# Minibinder substitutions against a DUF4326 domain

The site on this DUF4326 domain-containing protein from Roseomonas posed a mixed chemical problem. It was built mostly from loops, with several arginines and a lysine lying among a tryptophan and other hydrophobic residues. A binder had to cover the nonpolar surface while accommodating long, charged side chains that are costly to remove from water.

Target sequence: MTTTIHNLKREALRPGDVRIDRRTEFGNPFVLGRDGTRAEVIAQFEAAERARLADPKTGAARRAKVRAMHGRRLFCWCAPLPCHGNVYARLAAELVQAEGEAKP

The starting design was a helical minibinder of 92 residues: SLSRRKMERLYRMMDRLAELPEEEMLGHLDRIERYADTIPLEQEPKDIIRERLADARRAIRDFRLGKTGLTNKQFEEKIQEVVDRMVGQLFA

This is the structural model for those sequences.
Amino acid sequence: MTTTIHNLKREALRPGDVRIDRRTEFGNPFVLGRDGTRAEVIAQFEAAERARLADPKTGAARRAKVRAMHGRRLFCWCAPLPCHGNVYARLAAELVQAEGEAKP
Amino acid sequence: SLSRRKMERLYRMMDRLAELPEEEMLGHLDRIERYADTIPLEQEPKDIIRERLADARRAIRDFRLGKTGLTNKQFEEKIQEVVDRMVGQLFA
Repeated sequence: MTTTIHNLKREALRPGDVRIDRRTEFGNPFVLGRDGTRAEVIAQFEAAERARLADPKTGAARRAKVRAMHGRRLFCWCAPLPCHGNVYARLAAELVQAEGEAKP
Repeated sequence: SLSRRKMERLYRMMDRLAELPEEEMLGHLDRIERYADTIPLEQEPKDIIRERLADARRAIRDFRLGKTGLTNKQFEEKIQEVVDRMVGQLFA
């Protein structure tokens, strides 16, 4: 099951799709130019999201939301260029794997 | 590496476009362009801004000339989409 990244300009949303653009809580707060190159911005986003996922008070709720992205279509304005959607796809897969290992 | 304050102002100017009356939009796009030109941007964000400003100008001009057949509501939605796309592409 694969999480895929899609462009809001190119495709219509369907039930079960997840928006990850800046109008949602899943937006990337780091900005090209201000915060660096595309690669640097994405790395900053990943570090910040991993910190949110690890938060002892709020991390469980965040992990559930990101895990729920696994296998869904994620929608942003940047695809097919690299973006924070690629980070979510990796993190969601990691969370699914970690849950499978923790459940006997 | 870039002026943080100038970029924040630029984003606020972009967000404001959709709030303006249609007749003020082209002048506001000129202000956005002039302000962006004062910022030493790398090529990728420069290209994004240039292309999205061109999209916005085209949409506004076509609407004023009656070429689109859009209602006022549909035009407002189209401008909001252009703004969302421009800002969204800058938030990689």

All structures were computed, and every shift in binding was a prediction, not a measurement. Each mutant was made from, and compared with, the incumbent, meaning the best design up to that point.

## Mutant 1: Y11I

Binder Y11, in helix 1, rested against target V31. Replacing it with isoleucine was predicted to boost binding greatly, and the mutant became the incumbent. I11 made no steady contact in this model, so the contacts did not explain the gain. A smaller side chain may have let the helix settle more comfortably beside the target loop.

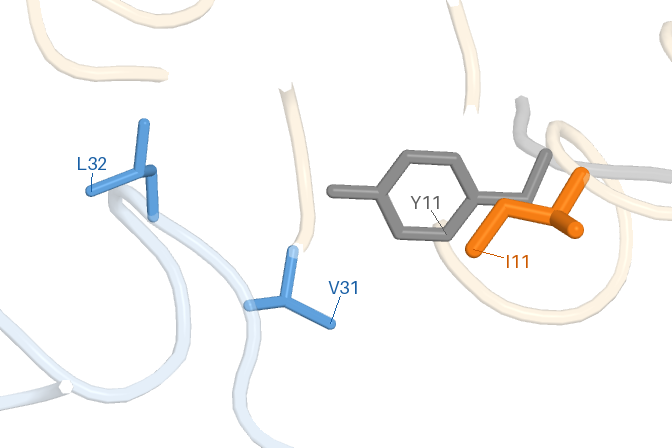
Y11I beside target V31 and L32, with the old side chain gray, the new one orange and target residues blue. In every panel, a dashed line is a polar contact in that particular model; a bond that most other predictions lack is treated as absent in the text.

## Mutant 2: G88Y

Tyrosine replaced binder G88, a helix 4 residue that only grazed target W77 and C78. Predicted binding was much weaker, and glycine stayed. The mutant could not be placed on the target with confidence. A plausible reading was that the helix passed too close to the target here to leave room for a ring.

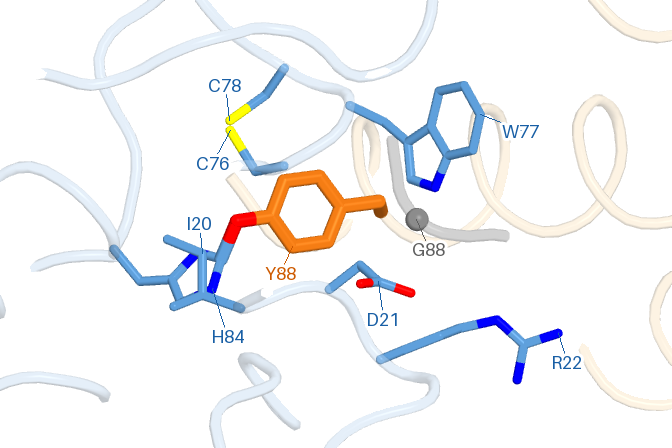
G88Y with nearby target residues, including R22, W77, C78 and H84.

## Mutant 3: D15N and E81D

Binder D15 in helix 1 formed a salt bridge with target R23, while binder E81 in helix 4 paired with target K9 and lay against W77. With D15N and E81D together, predicted affinity decreased sharply, and neither was kept. N15 had no lasting contact, and D81 merely brushed target W77. Neutralizing one acid and shortening the other probably cost useful charge pairing, though their shares could not be separated.

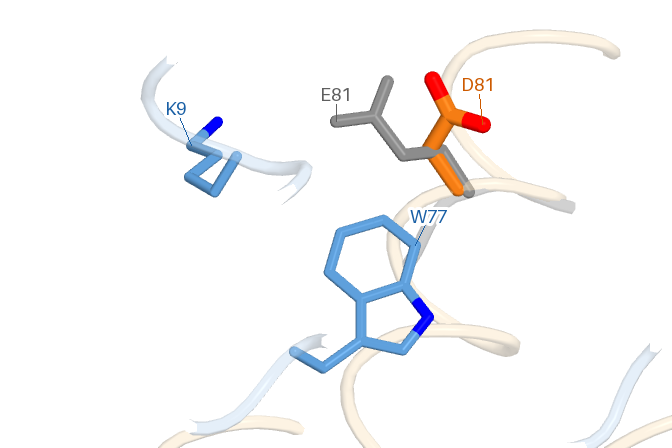
E81D beside target K9 and W77.

## Mutant 4: A92L

The binder's C-terminal A92 touched target L32 and hydrogen-bonded through its backbone to target H84. Leucine here was predicted to diminish binding and was dropped. L92 reached target L32, R38, V41, I42 and C78, but the bonds to H84 were gone. The longer side chain seemed to gain packing by pulling the terminus off its anchor.

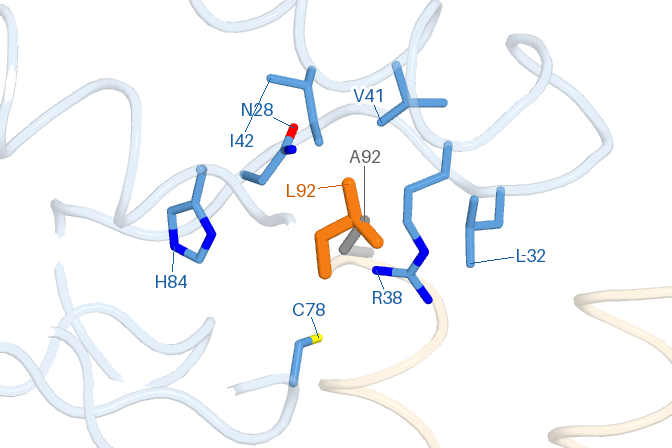
A92L among target residues including L32, R38, V41, I42 and H84.

## Mutant 5: R4Y

Binder R4, early in helix 1, lay against target R34. Substituting tyrosine left predicted binding about the same, so the incumbent stood. Y4 leaned on the same target arginine, suggesting that a ring and a long arginine chain could serve similarly here.

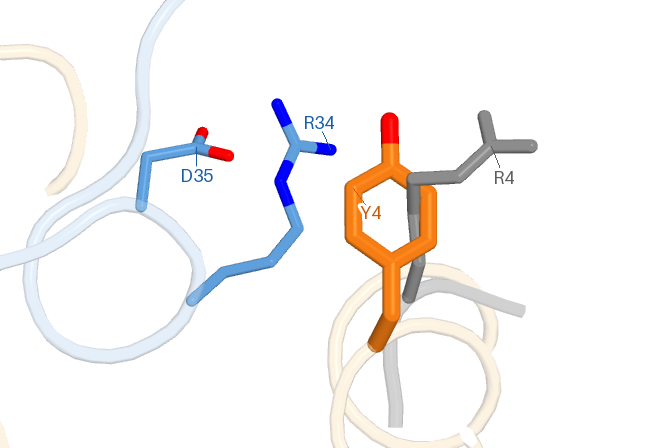
R4Y near target R34 and D35.

## Mutant 6: L90I

Binder L90, at the end of helix 4, shared a backbone hydrogen bond with target L32. Its isomer isoleucine gave far weaker predicted binding and was rejected. The hydrogen bond persisted, leaving no explanation in the contacts. Isoleucine branches next to the backbone, which may have strained this turn of the helix.

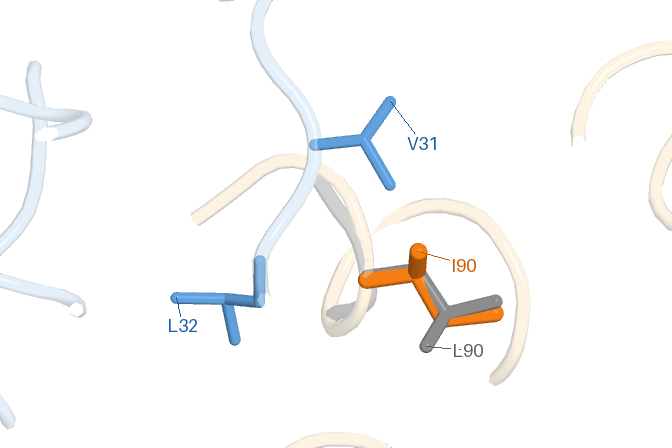
L90I next to target V31 and L32.

## Mutant 7: E8D and R85D

Aspartate replaced both binder E8, which skimmed target R34 from helix 1, and binder R85, which lay against target K9 and W77 from helix 4. Predicted affinity increased, and both substitutions entered the incumbent.

D8 formed a salt bridge with target R34. D85 stayed against target W77 and took over from binder E81 as the partner of target K9, while binder D84 gained a bridge to target R22. Turning repulsion near the lysine into attraction plausibly helped, as could the new pairing in helix 1, but neither substitution was tested alone.

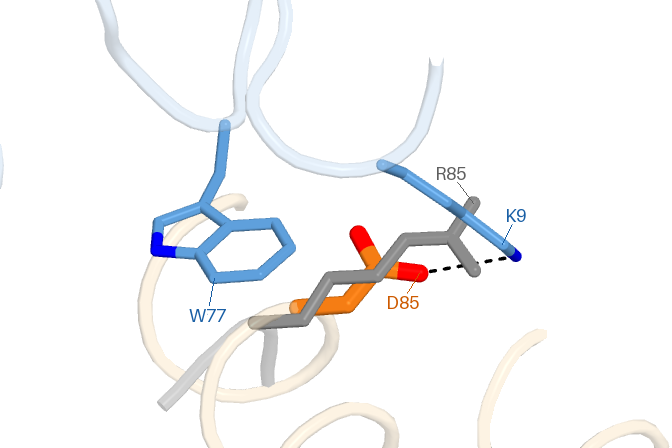
R85D with target K9 and W77.

## Mutant 8: E44S

From helix 3, binder E44 lay along target R38 and formed a salt bridge with it. Serine was predicted to diminish binding, so glutamate remained. S44 held no steady contact, and binder A92 lost a backbone hydrogen bond to target N28. Serine presumably lacked both the reach and the charge to engage the arginine.

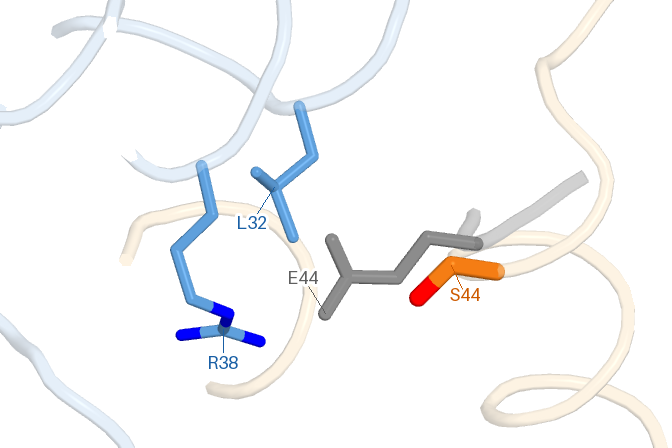
E44S near target L32 and R38.

## Mutant 9: G88Y

Tyrosine again replaced binder G88, now in a design carrying D8 and D85, where the glycine still scarcely met target W77 and C78. Predicted affinity decreased steeply, and the incumbent held. Y88 contacted target D21, R22, C76, W77 and C78 and hydrogen-bonded to H84, but binder A92 lost backbone bonds to target N28 and H84. Despite its own contacts, the ring appeared to act as a wedge that disturbed the terminus.

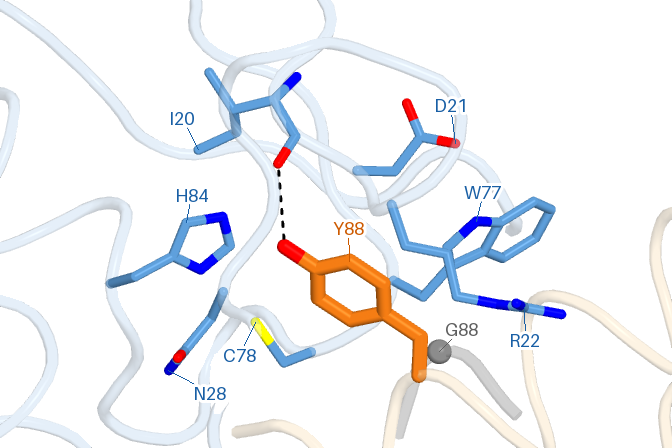
G88Y among target residues including D21, R22, N28, W77 and H84.

## Mutant 10: Q80E

Binder Q80 in helix 4 made only glancing contact with target R23. Predicted affinity was essentially unchanged with glutamate, which was not adopted. E80 found no steady partner, suggesting that an acid added little unless it was positioned to pair.

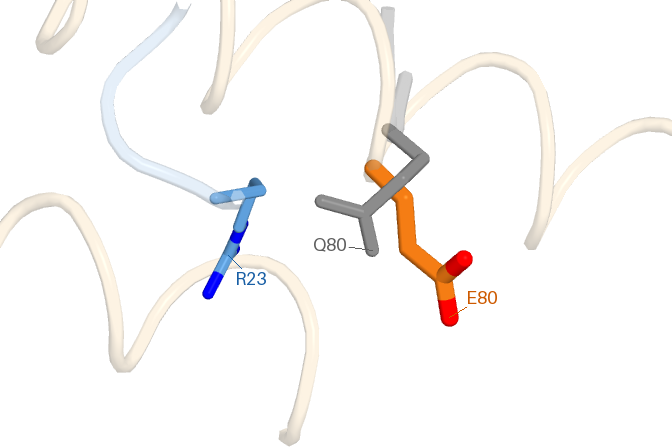
Q80E and target R23.

## Mutant 11: G88N

Asparagine, smaller and more polar than tyrosine, took the place of binder G88 beside target W77 and C78. It was predicted to diminish binding severely and was discarded. N88 touched target R22 and W77 and hydrogen-bonded to the R22 backbone. However, binder D15 and D84 lost their salt bridges to target R23 and R22, respectively, and binder A92 lost its bond to target N28. Even a modest side chain apparently crowded the interface.

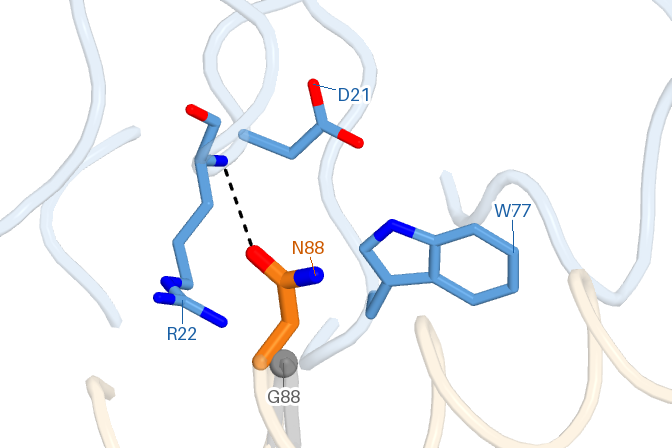
G88N beside target D21, R22 and W77.

## Mutant 12: E44W

Binder E44, the salt-bridge partner of target R38, was exchanged for tryptophan. Predicted binding was weaker, and the incumbent stayed. W44 settled on target L32 instead, while binder I11 lost the contact with target V31 that it made in the incumbent. Since both a small and a large neutral residue fared worse, charge was probably what mattered at position 44.

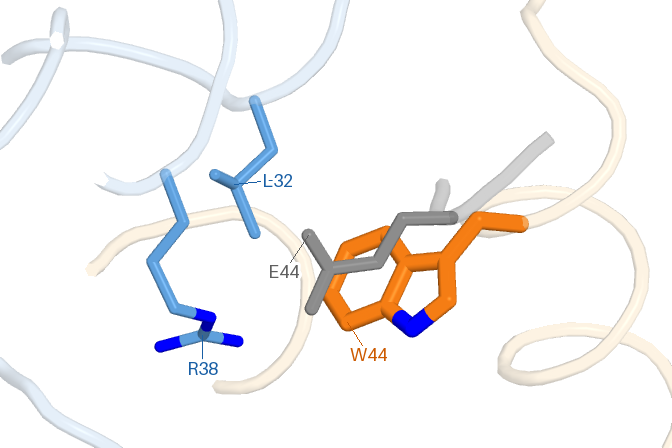
E44W with target L32 and R38.

## Mutant 13: S3K

Binder S3, near the start of helix 1, had no consistent contact with the target. Lysine was predicted to boost binding and was carried forward. K3 hydrogen-bonded to the backbone of target G33. Its length probably brought a donor within reach of a carbonyl that serine could not meet, enough to offset adding positive charge near a basic surface.

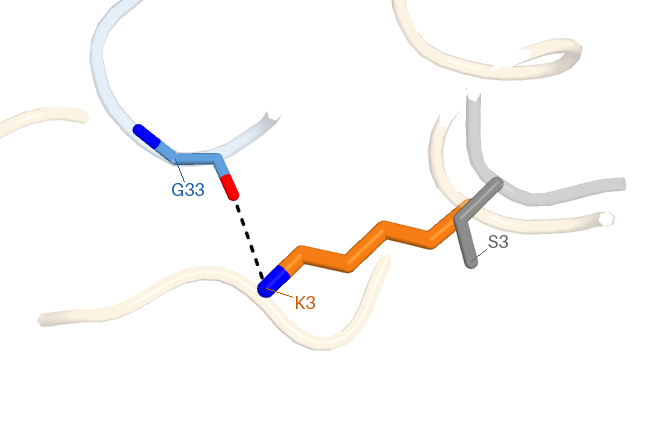
S3K beside target G33.

## Mutant 14: E44S and L90Y

This mutant combined serine at binder E44, which paired with target R38, and tyrosine at binder L90, whose backbone bonded to target L32. Predicted affinity decreased, and the pair was set aside. Y90 kept the backbone bond and added packing against target L32, while S44 made no steady contact. The lost salt bridge was a likely cause, since E44S alone had already weakened predicted binding.

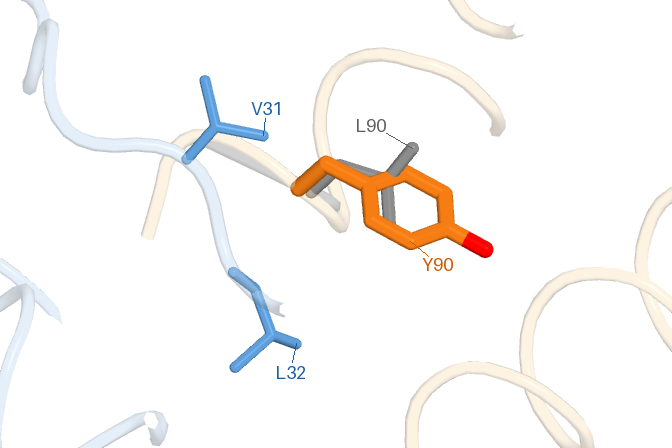
L90Y with target V31 and L32.

## Mutant 15: P45V and D85Q

Binder P45 in helix 3 touched target L32, and binder D85 bridged to target K9 while resting on W77. With valine and glutamine in their respective places, predicted binding hardly moved, and the incumbent was retained. V45 still touched target L32, and Q85 lay against target K9 and W77. That lysine lost its bridges to binder D85 and D55 but regained binder E81, which may have compensated.

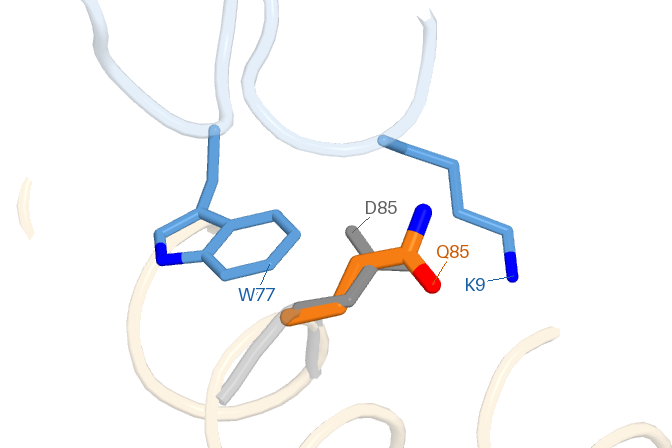
D85Q beside target K9 and W77.

## Mutant 16: D8A and D85Q

Here D85Q was paired with D8A, changing the binder acids that bridged to target K9 and R34, respectively. Predicted binding was much weaker, and both aspartates stayed. A8 had no steady contact, Q85 touched target W77, and binder E81 again picked up target K9. Because D85Q had been tolerated alongside P45V, the loss of D8 was the likelier cause, although D8A was never tested alone.

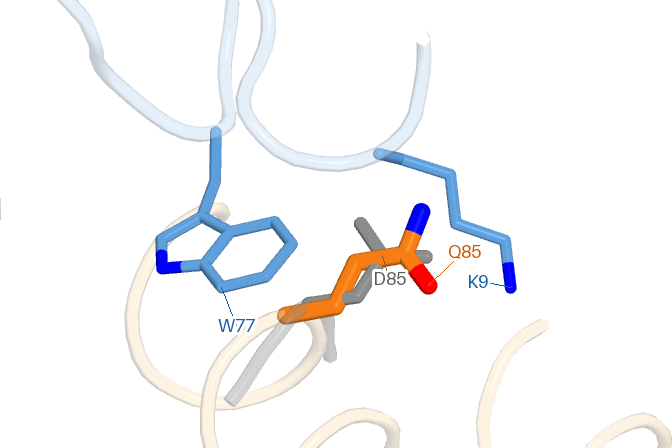
D85Q, in the mutant also carrying D8A, with target K9 and W77.

## Mutant 17: M7D

Binder M7 in helix 1, which lay along target R34, was changed to aspartate. Predicted affinity decreased greatly, so methionine was kept. D7 still touched the arginine but formed no salt bridge, and binder K3 lost its bond to target G33. Methionine probably suited the nonpolar stem of the arginine, where a short acid would shed water without gaining a charge partner.

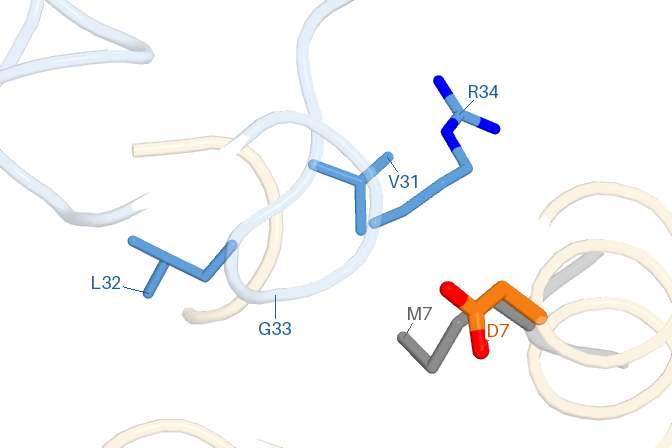
M7D by the target loop of V31, L32, G33 and R34.

## Mutant 18: A92V

Valine replaced binder A92, which touched target L32 and made backbone hydrogen bonds to target N28 and H84. Predicted affinity stayed about level, and alanine remained. V92 contacted target L32, R38, V41 and C78, losing the bond to N28 but keeping those to H84. Preserving that anchor may explain why valine was tolerated where leucine was not.

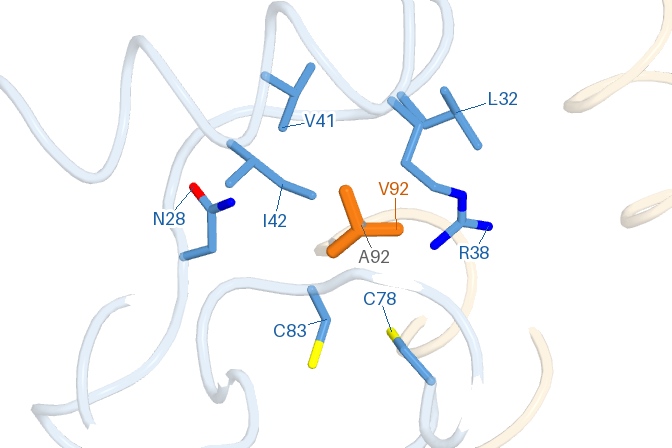
A92V among target residues including N28, L32, R38, V41 and C78.

## Mutant 19: L90Y

Tyrosine replaced binder L90, the backbone partner of target L32, this time with binder E44 intact. Predicted binding was stronger, and the mutant became the incumbent. Y90 kept the hydrogen bond and also packed against target L32, as did binder E44. The ring likely covered more of this hydrophobic residue without isoleucine's branch beside the backbone. In mutant 14, E44S had apparently masked the benefit.

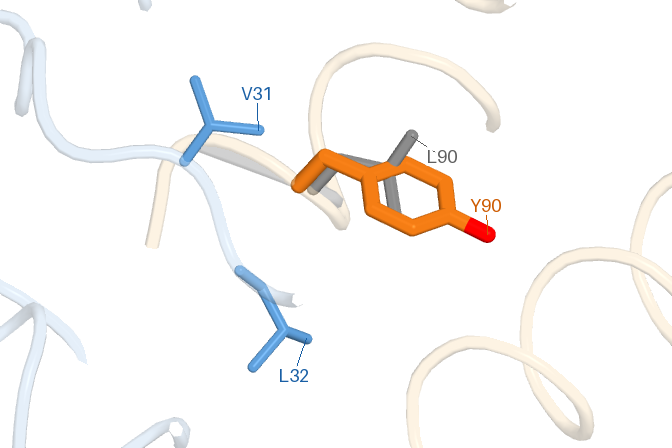
L90Y as a single substitution beside target V31 and L32.

## The final design

Mutant 19 was the best of the series, with far stronger predicted binding than the start. It carried S3K, E8D, Y11I, R85D and L90Y.

Final sequence: SLKRRKMDRLIRMMDRLAELPEEEMLGHLDRIERYADTIPLEQEPKDIIRERLADARRAIRDFRLGKTGLTNKQFEEKIQEVVDDMVGQYFA

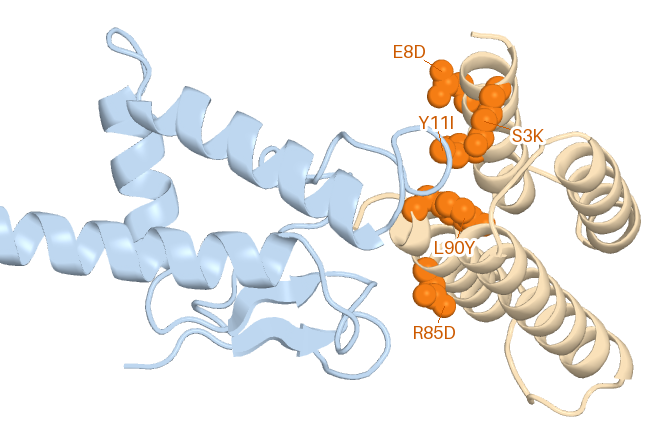
The whole final complex, with the target pale blue, the binder pale orange and side chains that differ from the start as orange spheres.

## What this target wants from a binder

The predictions favored acids placed where they could pair with the target's basic residues. In the final model, binder D8 met target R34, D15 met target R22, E44 met target R38, D84 met target R22 and R23, and D55 and D85 met target K9. Single substitutions supported E44, whereas the evidence for D8, D15, E81 and D85 came from pairs. Negative charge was not favored everywhere, being neutral at binder position 80 and strongly disfavored at 7.

Along the target loop from V31 to R34, the models favored a binder with a long hydrogen-bond donor at 3, methionine at 7, isoleucine over tyrosine at 11, and tyrosine at 90. Binder F91 lay against target R22 and V31, though it was never varied. Binder positions 4 and 45 appeared more tolerant.

Near the binder's C terminus, the predictions favored glycine at 88 and a small residue, alanine or valine, at 92, preserving the backbone bonds to target H84. They argued against added bulk at 88, isoleucine at 90, leucine at 92 and a neutral residue at 44. Extra packing tended not to pay when it displaced the hydrogen bonds and salt bridges already in place.